The target is an Fe-S metabolism associated domain-containing protein from a marine metagenome. Its binding site is a largely helical, hydrophobic surface bordered by polar residues and loops.

Target sequence: MDMARESTGLKENEQTEQNKIYGCTSQAWVVAKLAKDGTYQFRTDSDALIVKGLLNVLERIFNGHSSTEIRSVNGKTVLDSIGLDGSISNQRTNGFASAIQKIQQIAV

Starting design, a 79-residue minibinder: MSELAIRLIIALITDLFEAADESDNPDYEENILKAISRAIKFLEKNAKGSPFRKEIKKFKRRNRGEKRKFKRFKKRLKQ

Predicted starting complex, target first:
């Protein structure tokens, strides 16, 4: 099963500079909808399959949560948990951190 | 630590396992396996008594398997 297709991806008019996740080596985007109950629904996309898969996981984790819950996460603490010493690919960790920061910026 | 933070660490560990499976660079793979081990220990300390105990056990079992595969891979490189 193609997990990227389960998230349905983003339309071309959603792949805008405003929605772009900066700090990634690939192009990546996130859009959000705030539901009536105060919880967020995110949809993500990327032109790199590895990043697209990671973003799909992040959207599933954050979806259905309030701004307060989303903003309570410290992305630096998450990355520090694996003890990064510069030996692991920065592409994976930079994209992960950048995506979390963008999601938190949207959930004001 | 929040449940969201724990779930993000779980997602990162899952991604690192995929990176280890895809790698044929022994130095890179060794560093990934070290990072996975450290993250599992971090979860055991900080998520103890959480609903994620079964996931942590699955990670520990998979990590042992990956380390065995890595040892066999390193042996073949010496030959």
């Amino acid at each position: 099963m193609d997990m990227a297709r389960e998230s349905t991806g983003l339309k071309e008019n959603e792949q805008t500079e405003q929605n772009k996740i900066y700090g990634c080596t690939s192009q990546a985007w996130v859009v959000a909808k705030l539901a009536k109950d105060g919880t967020y629904q995110f949809r993500t996309d990327s032109d790199a399959l590895i990043v697209k898969g990671l973003l799909n996981v992040l959207e599933r984790i954050f979806n259905g949560h309030s701004s307060t819950e989303i903003r309570s996460v410290n992305g630096k603490t998450v990355l520090d948990s694996i003890g990064l010493d510069g030996s692991i690919s920065n592409q994976r960790t930079n994209g992960f951190a950048s995506a979390i920061q963008k999601i938190q910026q949207i959930a004001v | 630590m929040s449940e969201l933070a724990i779930r993000l660490i779980i997602a990162l560990i899952t991604d690192l396992f995929e990176a280890a499976d895809e790698s044929d660079n022994p130095d890179y793979e060794e560093n990934i396996l070290k990072a996975i081990s450290r993250a599992i220990k971090f979860l055991e300390k900080n998520a103890k008594g959480s609903p994620f105990r079964k996931e942590i056990k699955k990670f520990k079992r998979r990590n042992r398997g990956e380390k065995r595969k890595f040892k066999r891979f390193k042996k073949r490189l010496k030959q």

At the start, helix 1 of the binder lays Leu4, Leu8, Ile9, Leu12 and Leu16 across a target patch that includes Ile61, Phe62, Val73, Val78, Ile82 and Phe96. Binder Asp15 and Glu22 form salt bridges with target Arg92, while helix 2 follows the target from Ser81 to Ser89. All structures here are computed models, and the binding outcomes are predicted from them rather than measured. Each round mutates the current lead, the best design so far, and is judged against it.

## Round 1

A19M/N31G/R38S ranks lower than the starting design and is dropped. Originally, binder Arg38 rests against target Ile82 and Gly83, while Ala19 and Asn31 only graze the target. The mutant cannot be placed reliably, so its contacts offer no explanation.

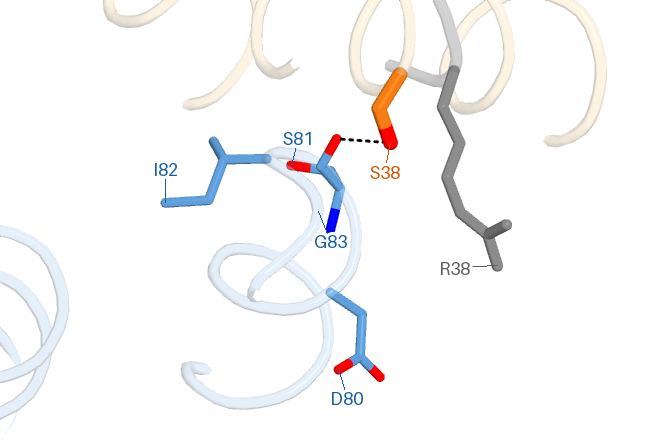
R38S near target Asp80 to Gly83, with the old side chain in gray, the new one in orange and target residues in blue. The close-ups each come from a single predicted structure, whose polar contacts are dashed; some don't hold up in repeat predictions, and the text doesn't count them.

## Round 2

A19M/R38S also ranks worse, and the starting design stays. Binder Ser38 hydrogen-bonds to the backbone of target Ser81 and still meets Ile82, but Met19 finds no stable partner. Binder Leu8 loses target Phe96 and binder Tyr28 loses target Ile88; this lost hydrophobic packing may outweigh the new bond.

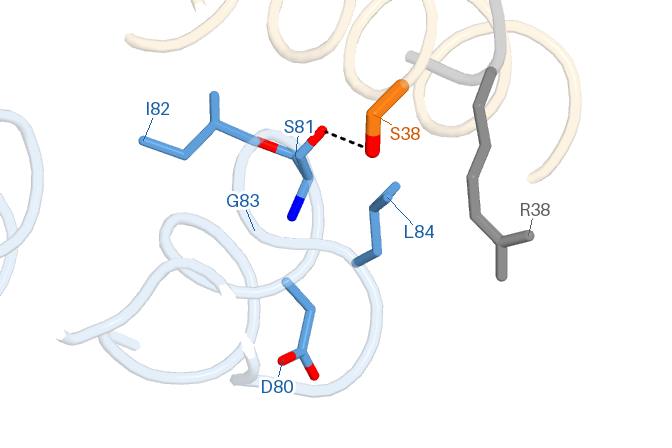
R38S beside target residues Asp80 to Leu84.

## Round 3

D15E/A35S is expected to enhance affinity and becomes the current lead. The longer Glu15 trades the salt bridge with target Arg92 for one with Arg60 and reaches Val57. Where binder Ala35 made only glancing contact, Ser35 hydrogen-bonds to target Ser87 and the backbone of Ile82 and Gly83, a stretch that plausibly suits a small hydroxyl. Packing also shifts along helix 1, bringing binder Ala11 against target Ile61. Either mutation could account for the gain.

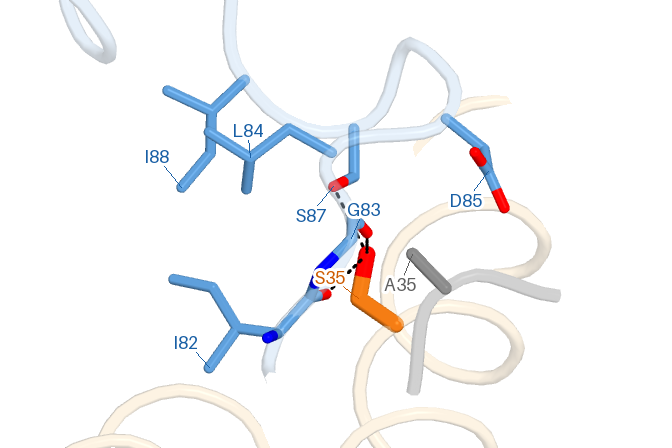
A35S with target Ile82, Gly83, Ser87 and their neighbours.

## Round 4

The predicted effect of L16F/N31G is positive, and both mutations are kept. Binder Leu16, by now only brushing target Ile88, gives way to a phenylalanine that lies against Ile82, where its larger ring may bury more hydrophobic surface. Gly31 gives up the asparagine's contact with target Ser87. Elsewhere, binder Ser2 gains a hydrogen bond to target Ser72, while binder Ser35 loses its bond to Gly83. The two mutations' contributions are not separated.

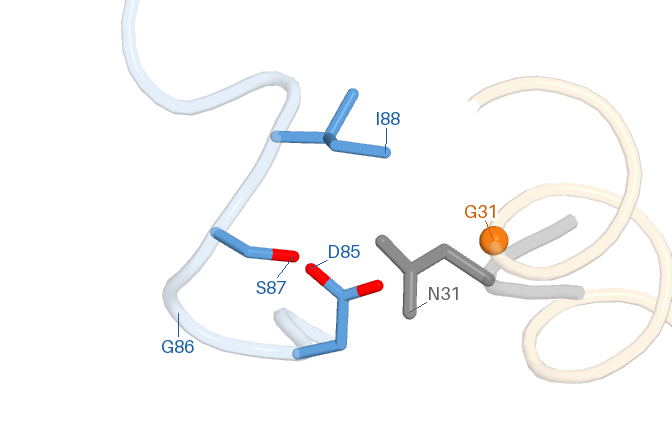
N31G next to target residues Asp85 to Ile88.

## Round 5

S2W/E15I/Y28W is predicted to be severely damaging and is discarded. It removes the Ser2 hydroxyl that bonds to target Ser72, replaces the glutamate lying against target Val57, and enlarges the marginally engaged Tyr28. Added bulk and lost polarity are possible causes, but no dependable binding arrangement emerges to distinguish them.

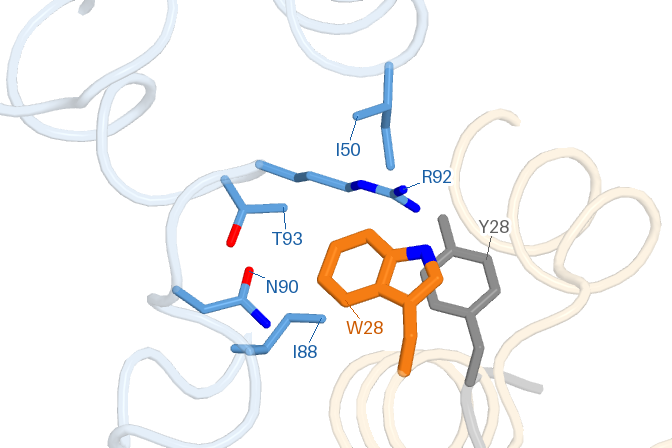
Y28W among target Ile50, Ile88, Asn90, Arg92 and Thr93.

## Round 6

D21E/E22A ranks about level with the current lead and is not adopted. Neither position holds a lasting target contact before or after. The initial salt bridge from binder Glu22 to target Arg92 has already gone, which probably makes that charge dispensable.

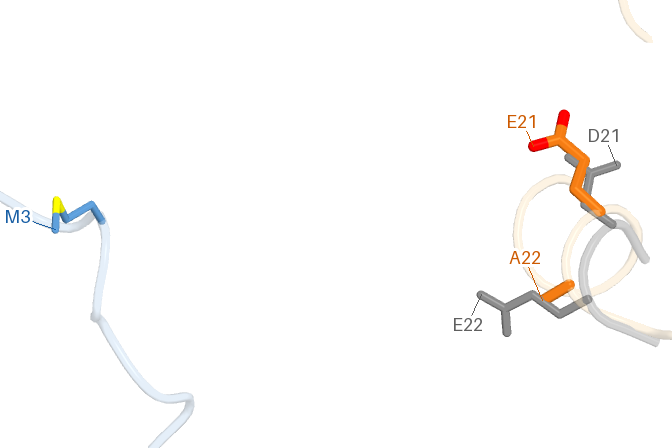
D21E/E22A with target Met3.

## Round 7

L4P/L12I/E15F ranks far lower and is rejected. Binder Leu4 had nestled among target Ile61, Phe62, His65, Glu69 and Val73, whereas Pro4 hardly reaches the surface, and its neighbours Ser2 and Ala5 lose their contacts too. Ile12 keeps target Phe96 and exchanges Val57 for Ile82, and Phe15 spreads over target Ile50, Gly53, Leu54 and Val57. Loss of the leucine anchor is a likely cause, although it is not tested alone.

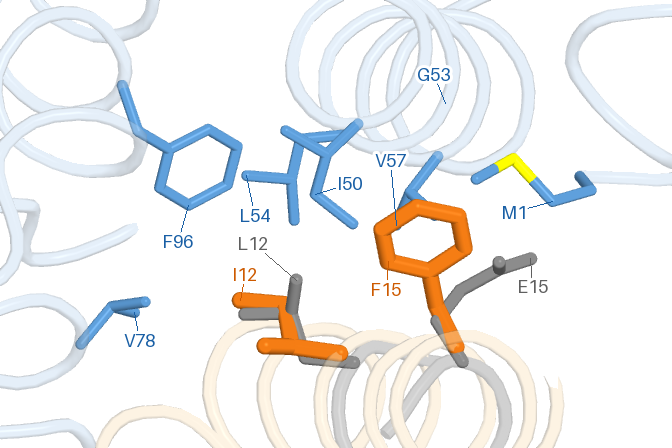
L12I/E15F with target residues including Ile50, Leu54, Val57 and Phe96.

## Round 8

E18R/R38S is predicted to be advantageous and is carried forward. Binder Arg38 had been hydrogen-bonding to the backbone of target Asp80; the compact Ser38 instead bonds to the backbone of Ser81 and Gly83 and sits against Ile82. Position 18 has no persistent contact in either form, though its charge reversal could matter. R38S also appears in the lower-ranked designs of rounds 1 and 2, so its value may depend on the surrounding sequence, or the accompanying mutations may decide the outcome.

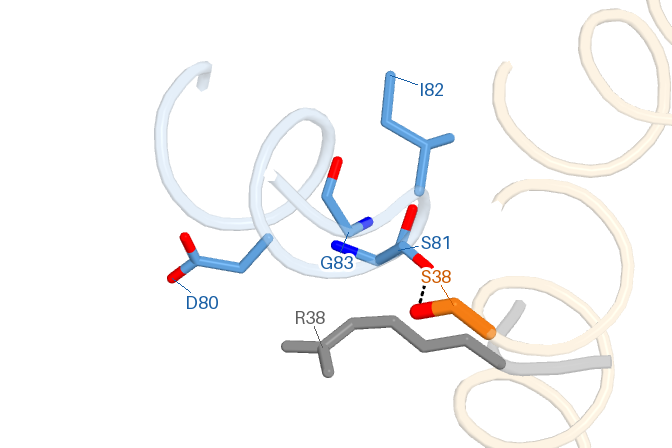
R38S alongside target Asp80, Ser81, Ile82 and Gly83.

## Round 9

A5P/A39K is expected to reduce affinity sharply, and the current lead stands. In the lead, binder Ala5 contacts target Val73, and binder Ala39 shares a backbone-to-backbone hydrogen bond with target Ser81. The mutant docks differently, with Lys39 bonding to target His65 and the Ile61 backbone, and Pro5 skimming target Val57. Lysine may be too long for the original close approach, and proline may distort helix 1.

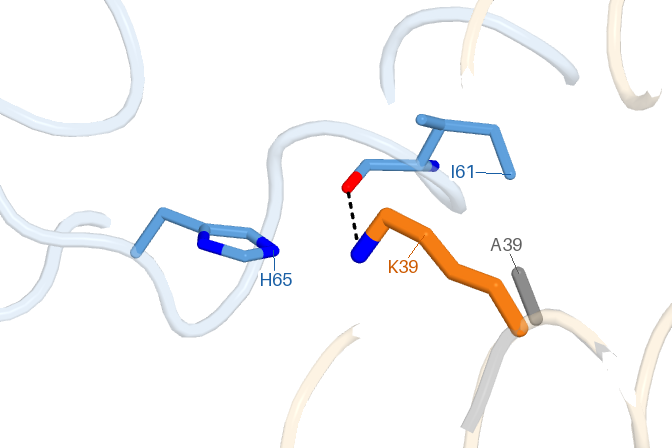
A39K near target Ile61 and His65, with the old binder superimposed on the new pose.

## Round 10

M1A/S35A is predicted to be tolerated, but brings no gain and is not kept. Binder residue 1 stays at the fringe of target Thr77. Ala35 cannot make the serine's hydrogen bond to the target Ile82 backbone, yet it fits against Ile82 and Ile88, suggesting that nonpolar contact can substitute here.

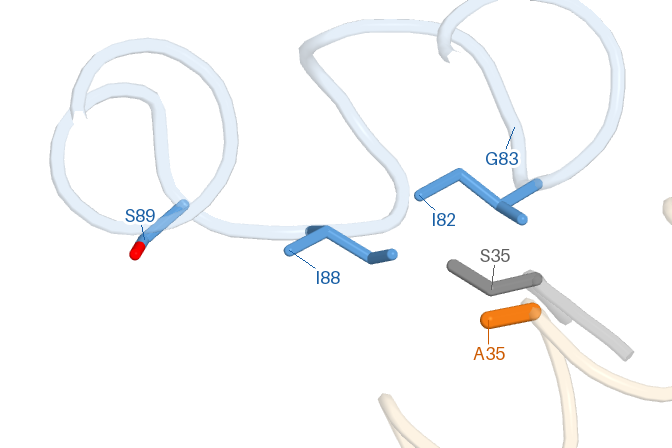
S35A with target Ile82, Gly83, Ile88 and Ser89.

## Round 11

R7H/F42L ranks much worse and is set aside. Binder position 7 is peripheral with either side chain. Leu42 meets target Thr77 and Ser81 as Phe42 did, but binder Ser38 and Ala39 lose their hydrogen bonds to the target backbone. The aromatic ring may seat helix 2 in the position those bonds require, though a role for His7 is not excluded.

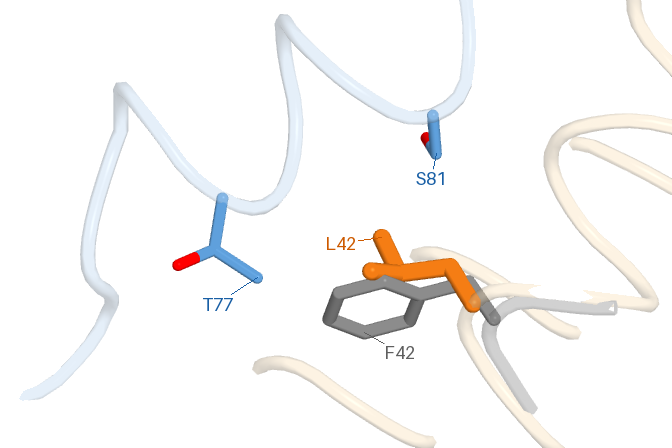
F42L beside target Thr77 and Ser81.

## Round 12

With R7E/I32L the predicted effect is neutral, leaving the current lead in place. Glu7 makes only faint contact with target Ile61, and Leu32 preserves the isoleucine's contact with target Ile88. Tolerance of a charge reversal at position 7 points toward F42L as the more likely problem in round 11.

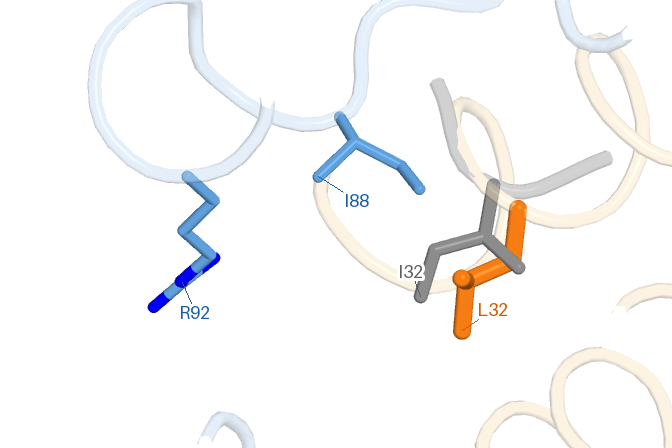
I32L near target Ile88 and Arg92.

## Round 13

A19M/I32L/F59L ranks higher and takes over as the current lead. Unlike Ala19, Met19 just reaches target Ile50 and Leu54. Leu32 here loses hold of target Ile88, and position 59 in helix 3 remains off the interface. Binder Ser2 recovers its hydrogen bond to target Ser72, lost in round 8, while binder Ser38 loses its bond to Gly83 and some packing by Glu15 and Tyr28 disappears. These mixed changes do not clearly explain the gain.

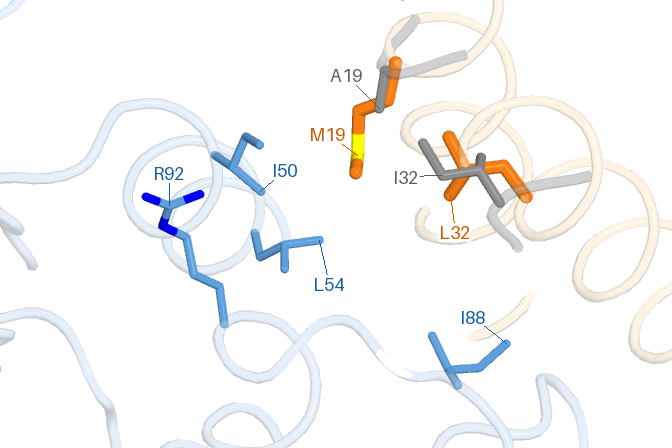
A19M/I32L with target Ile50, Leu54, Ile88 and Arg92.

## Round 14

N25D/K54R leaves the ranking essentially unchanged and is not retained. The positions, in a binder loop and helix 3 respectively, do not engage the target in either design. Binder Phe16 and Ser35 gain packing with target Ile88 and Ile82, without evident benefit.

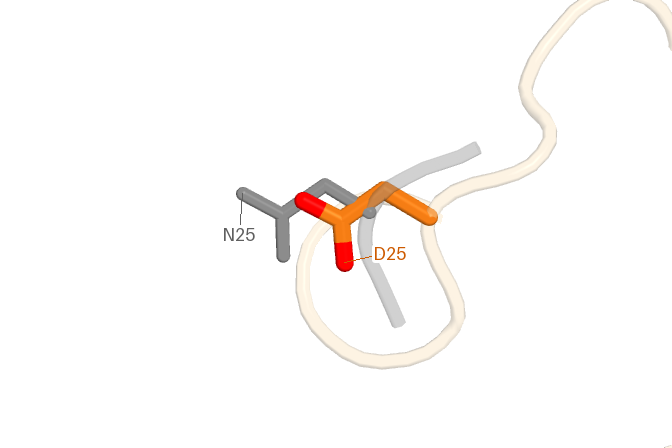
N25D, with no target residue close enough to be drawn.

## Round 15

T14E/N25D/I56V is predicted to be tolerated without improving on the current lead, which stays. These residues, in helix 1, a loop and helix 3, lack stable target partners before and after. A backbone hydrogen bond appears between binder Gly31 and target Ser87, along with more contact at target Ile82, but neither shows up in the ranking.

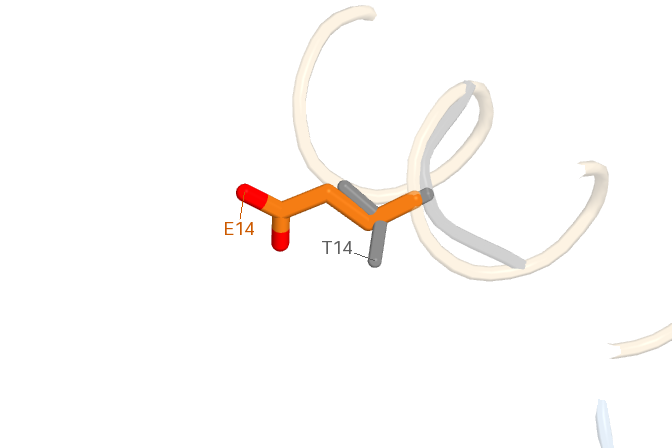
T14E, without any target residue in drawing range.

## Round 16

S50K/N63F ranks about the same and is not carried forward. Binder loop position 50 and helix 3 position 63 stay clear of the target, so the new charge and aromatic ring presumably have nothing to engage.

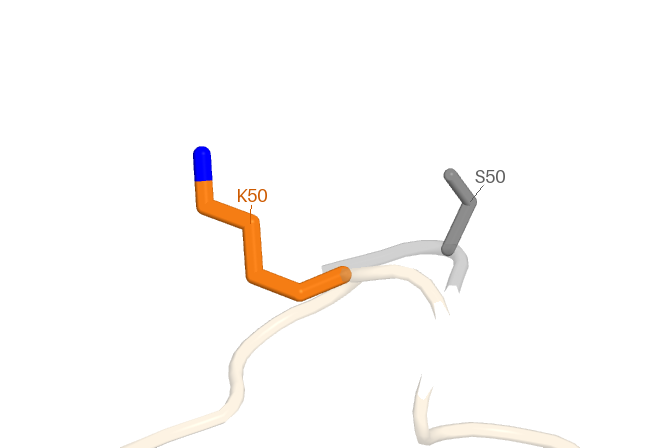
S50K, with no target residue near enough to show.

## Round 17

The predicted effect of A11M/F16Y/F42L is strongly negative, and it is dropped. Met11 extends the alanine's contact with target Ile61 to Val57 and Arg60, possibly displacing binder Glu15, which loses Val57. Tyr16 stays against target Ile82 but brings a hydroxyl toward a hydrophobic surface. Leu42 retains target Ser81 but not Thr77, and binder Ser38 again loses its bond to the Ser81 backbone. The parallel with round 11 casts suspicion on F42L without isolating it.

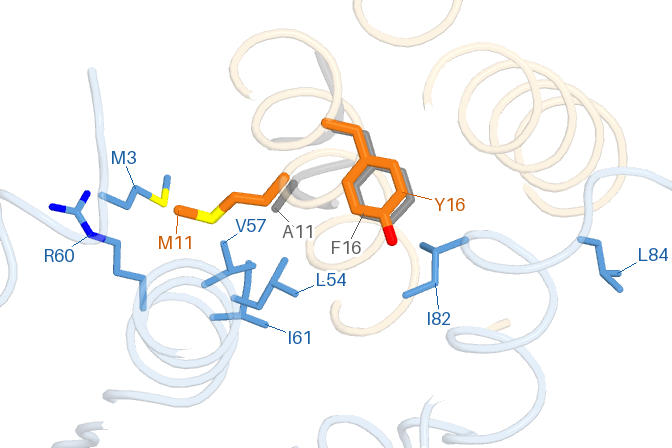
A11M/F16Y with target residues including Val57, Arg60, Ile61 and Ile82.

## Round 18

R7V/A39P is expected to reduce affinity greatly and is rejected. Val7 makes firmer contact with target Ile61 than Arg7 did. Pro39 lies against target Ser81 and Ile82, but the backbone hydrogen bond to Ser81 is gone, consistent with proline's lack of an amide hydrogen. Target Ile82 also loses its contact with binder Phe16 and its bond to binder Ser35, suggesting that the proline disturbs the fit beyond its own position.

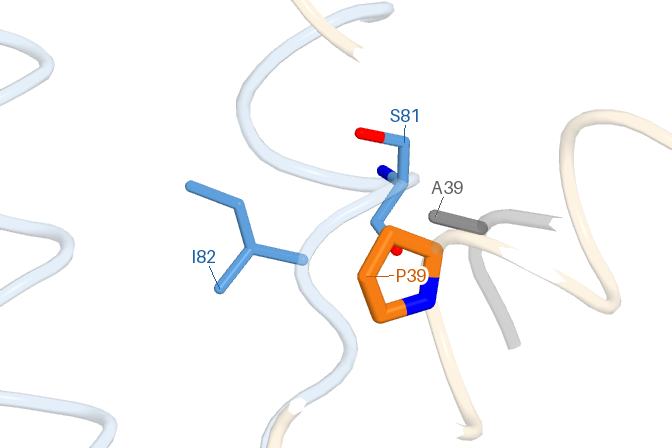
A39P next to target Ser81 and Ile82.

## The final design

The best design is the lead from round 13, carrying D15E/L16F/E18R/A19M/N31G/I32L/A35S/R38S/F59L. It ranks far better than the start, and its interface is predicted with confidence.

Final sequence: MSELAIRLIIALITEFFRMADESDNPDYEEGLLKSISSAIKFLEKNAKGSPFRKEIKKLKRRNRGEKRKFKRFKKRLKQ

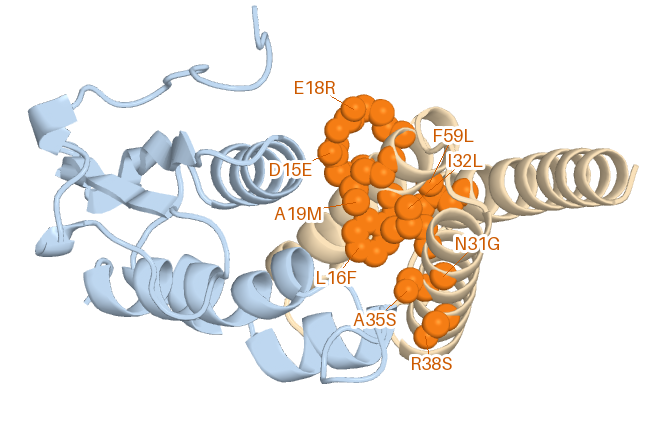
The whole final complex, with the target in pale blue, the binder in pale orange and side chains that differ from the start as orange spheres.

## What the target favors

The predictions favor a hydrophobic face on binder helix 1. Leu4 sits among target Ile61, Phe62, His65, Glu69 and Val73, while binder Ala5, Leu8, Ile9, Ala11 and Leu12 cover the patch extending to target Val57, Leu58, Val78 and Phe96. The best design also places Phe16 against target Ile82, Glu15 along target Val57, and Ser2 in a hydrogen bond with target Ser72.

On helix 2, they favor small residues that approach the target backbone at Ser81 and Ile82: serine or alanine at 35, serine at 38 in the later sequence context, and alanine at 39. Beside these, binder Phe42 covers target Thr77 and Ser81.

The predictions argue against proline at 4, 5 or 39, lysine at 39 and leucine at 42. Designs with tryptophan at 2 and 28, methionine at 11 or a hydrophobic residue at 15 also rank far lower, although all these warnings come from combined mutations. Changes confined to positions off the interface have little predicted effect. Added contact alone does not ensure a higher rank; the favored designs keep both the hydrophobic face of helix 1 and the close, hydrogen-bonded fit of helix 2.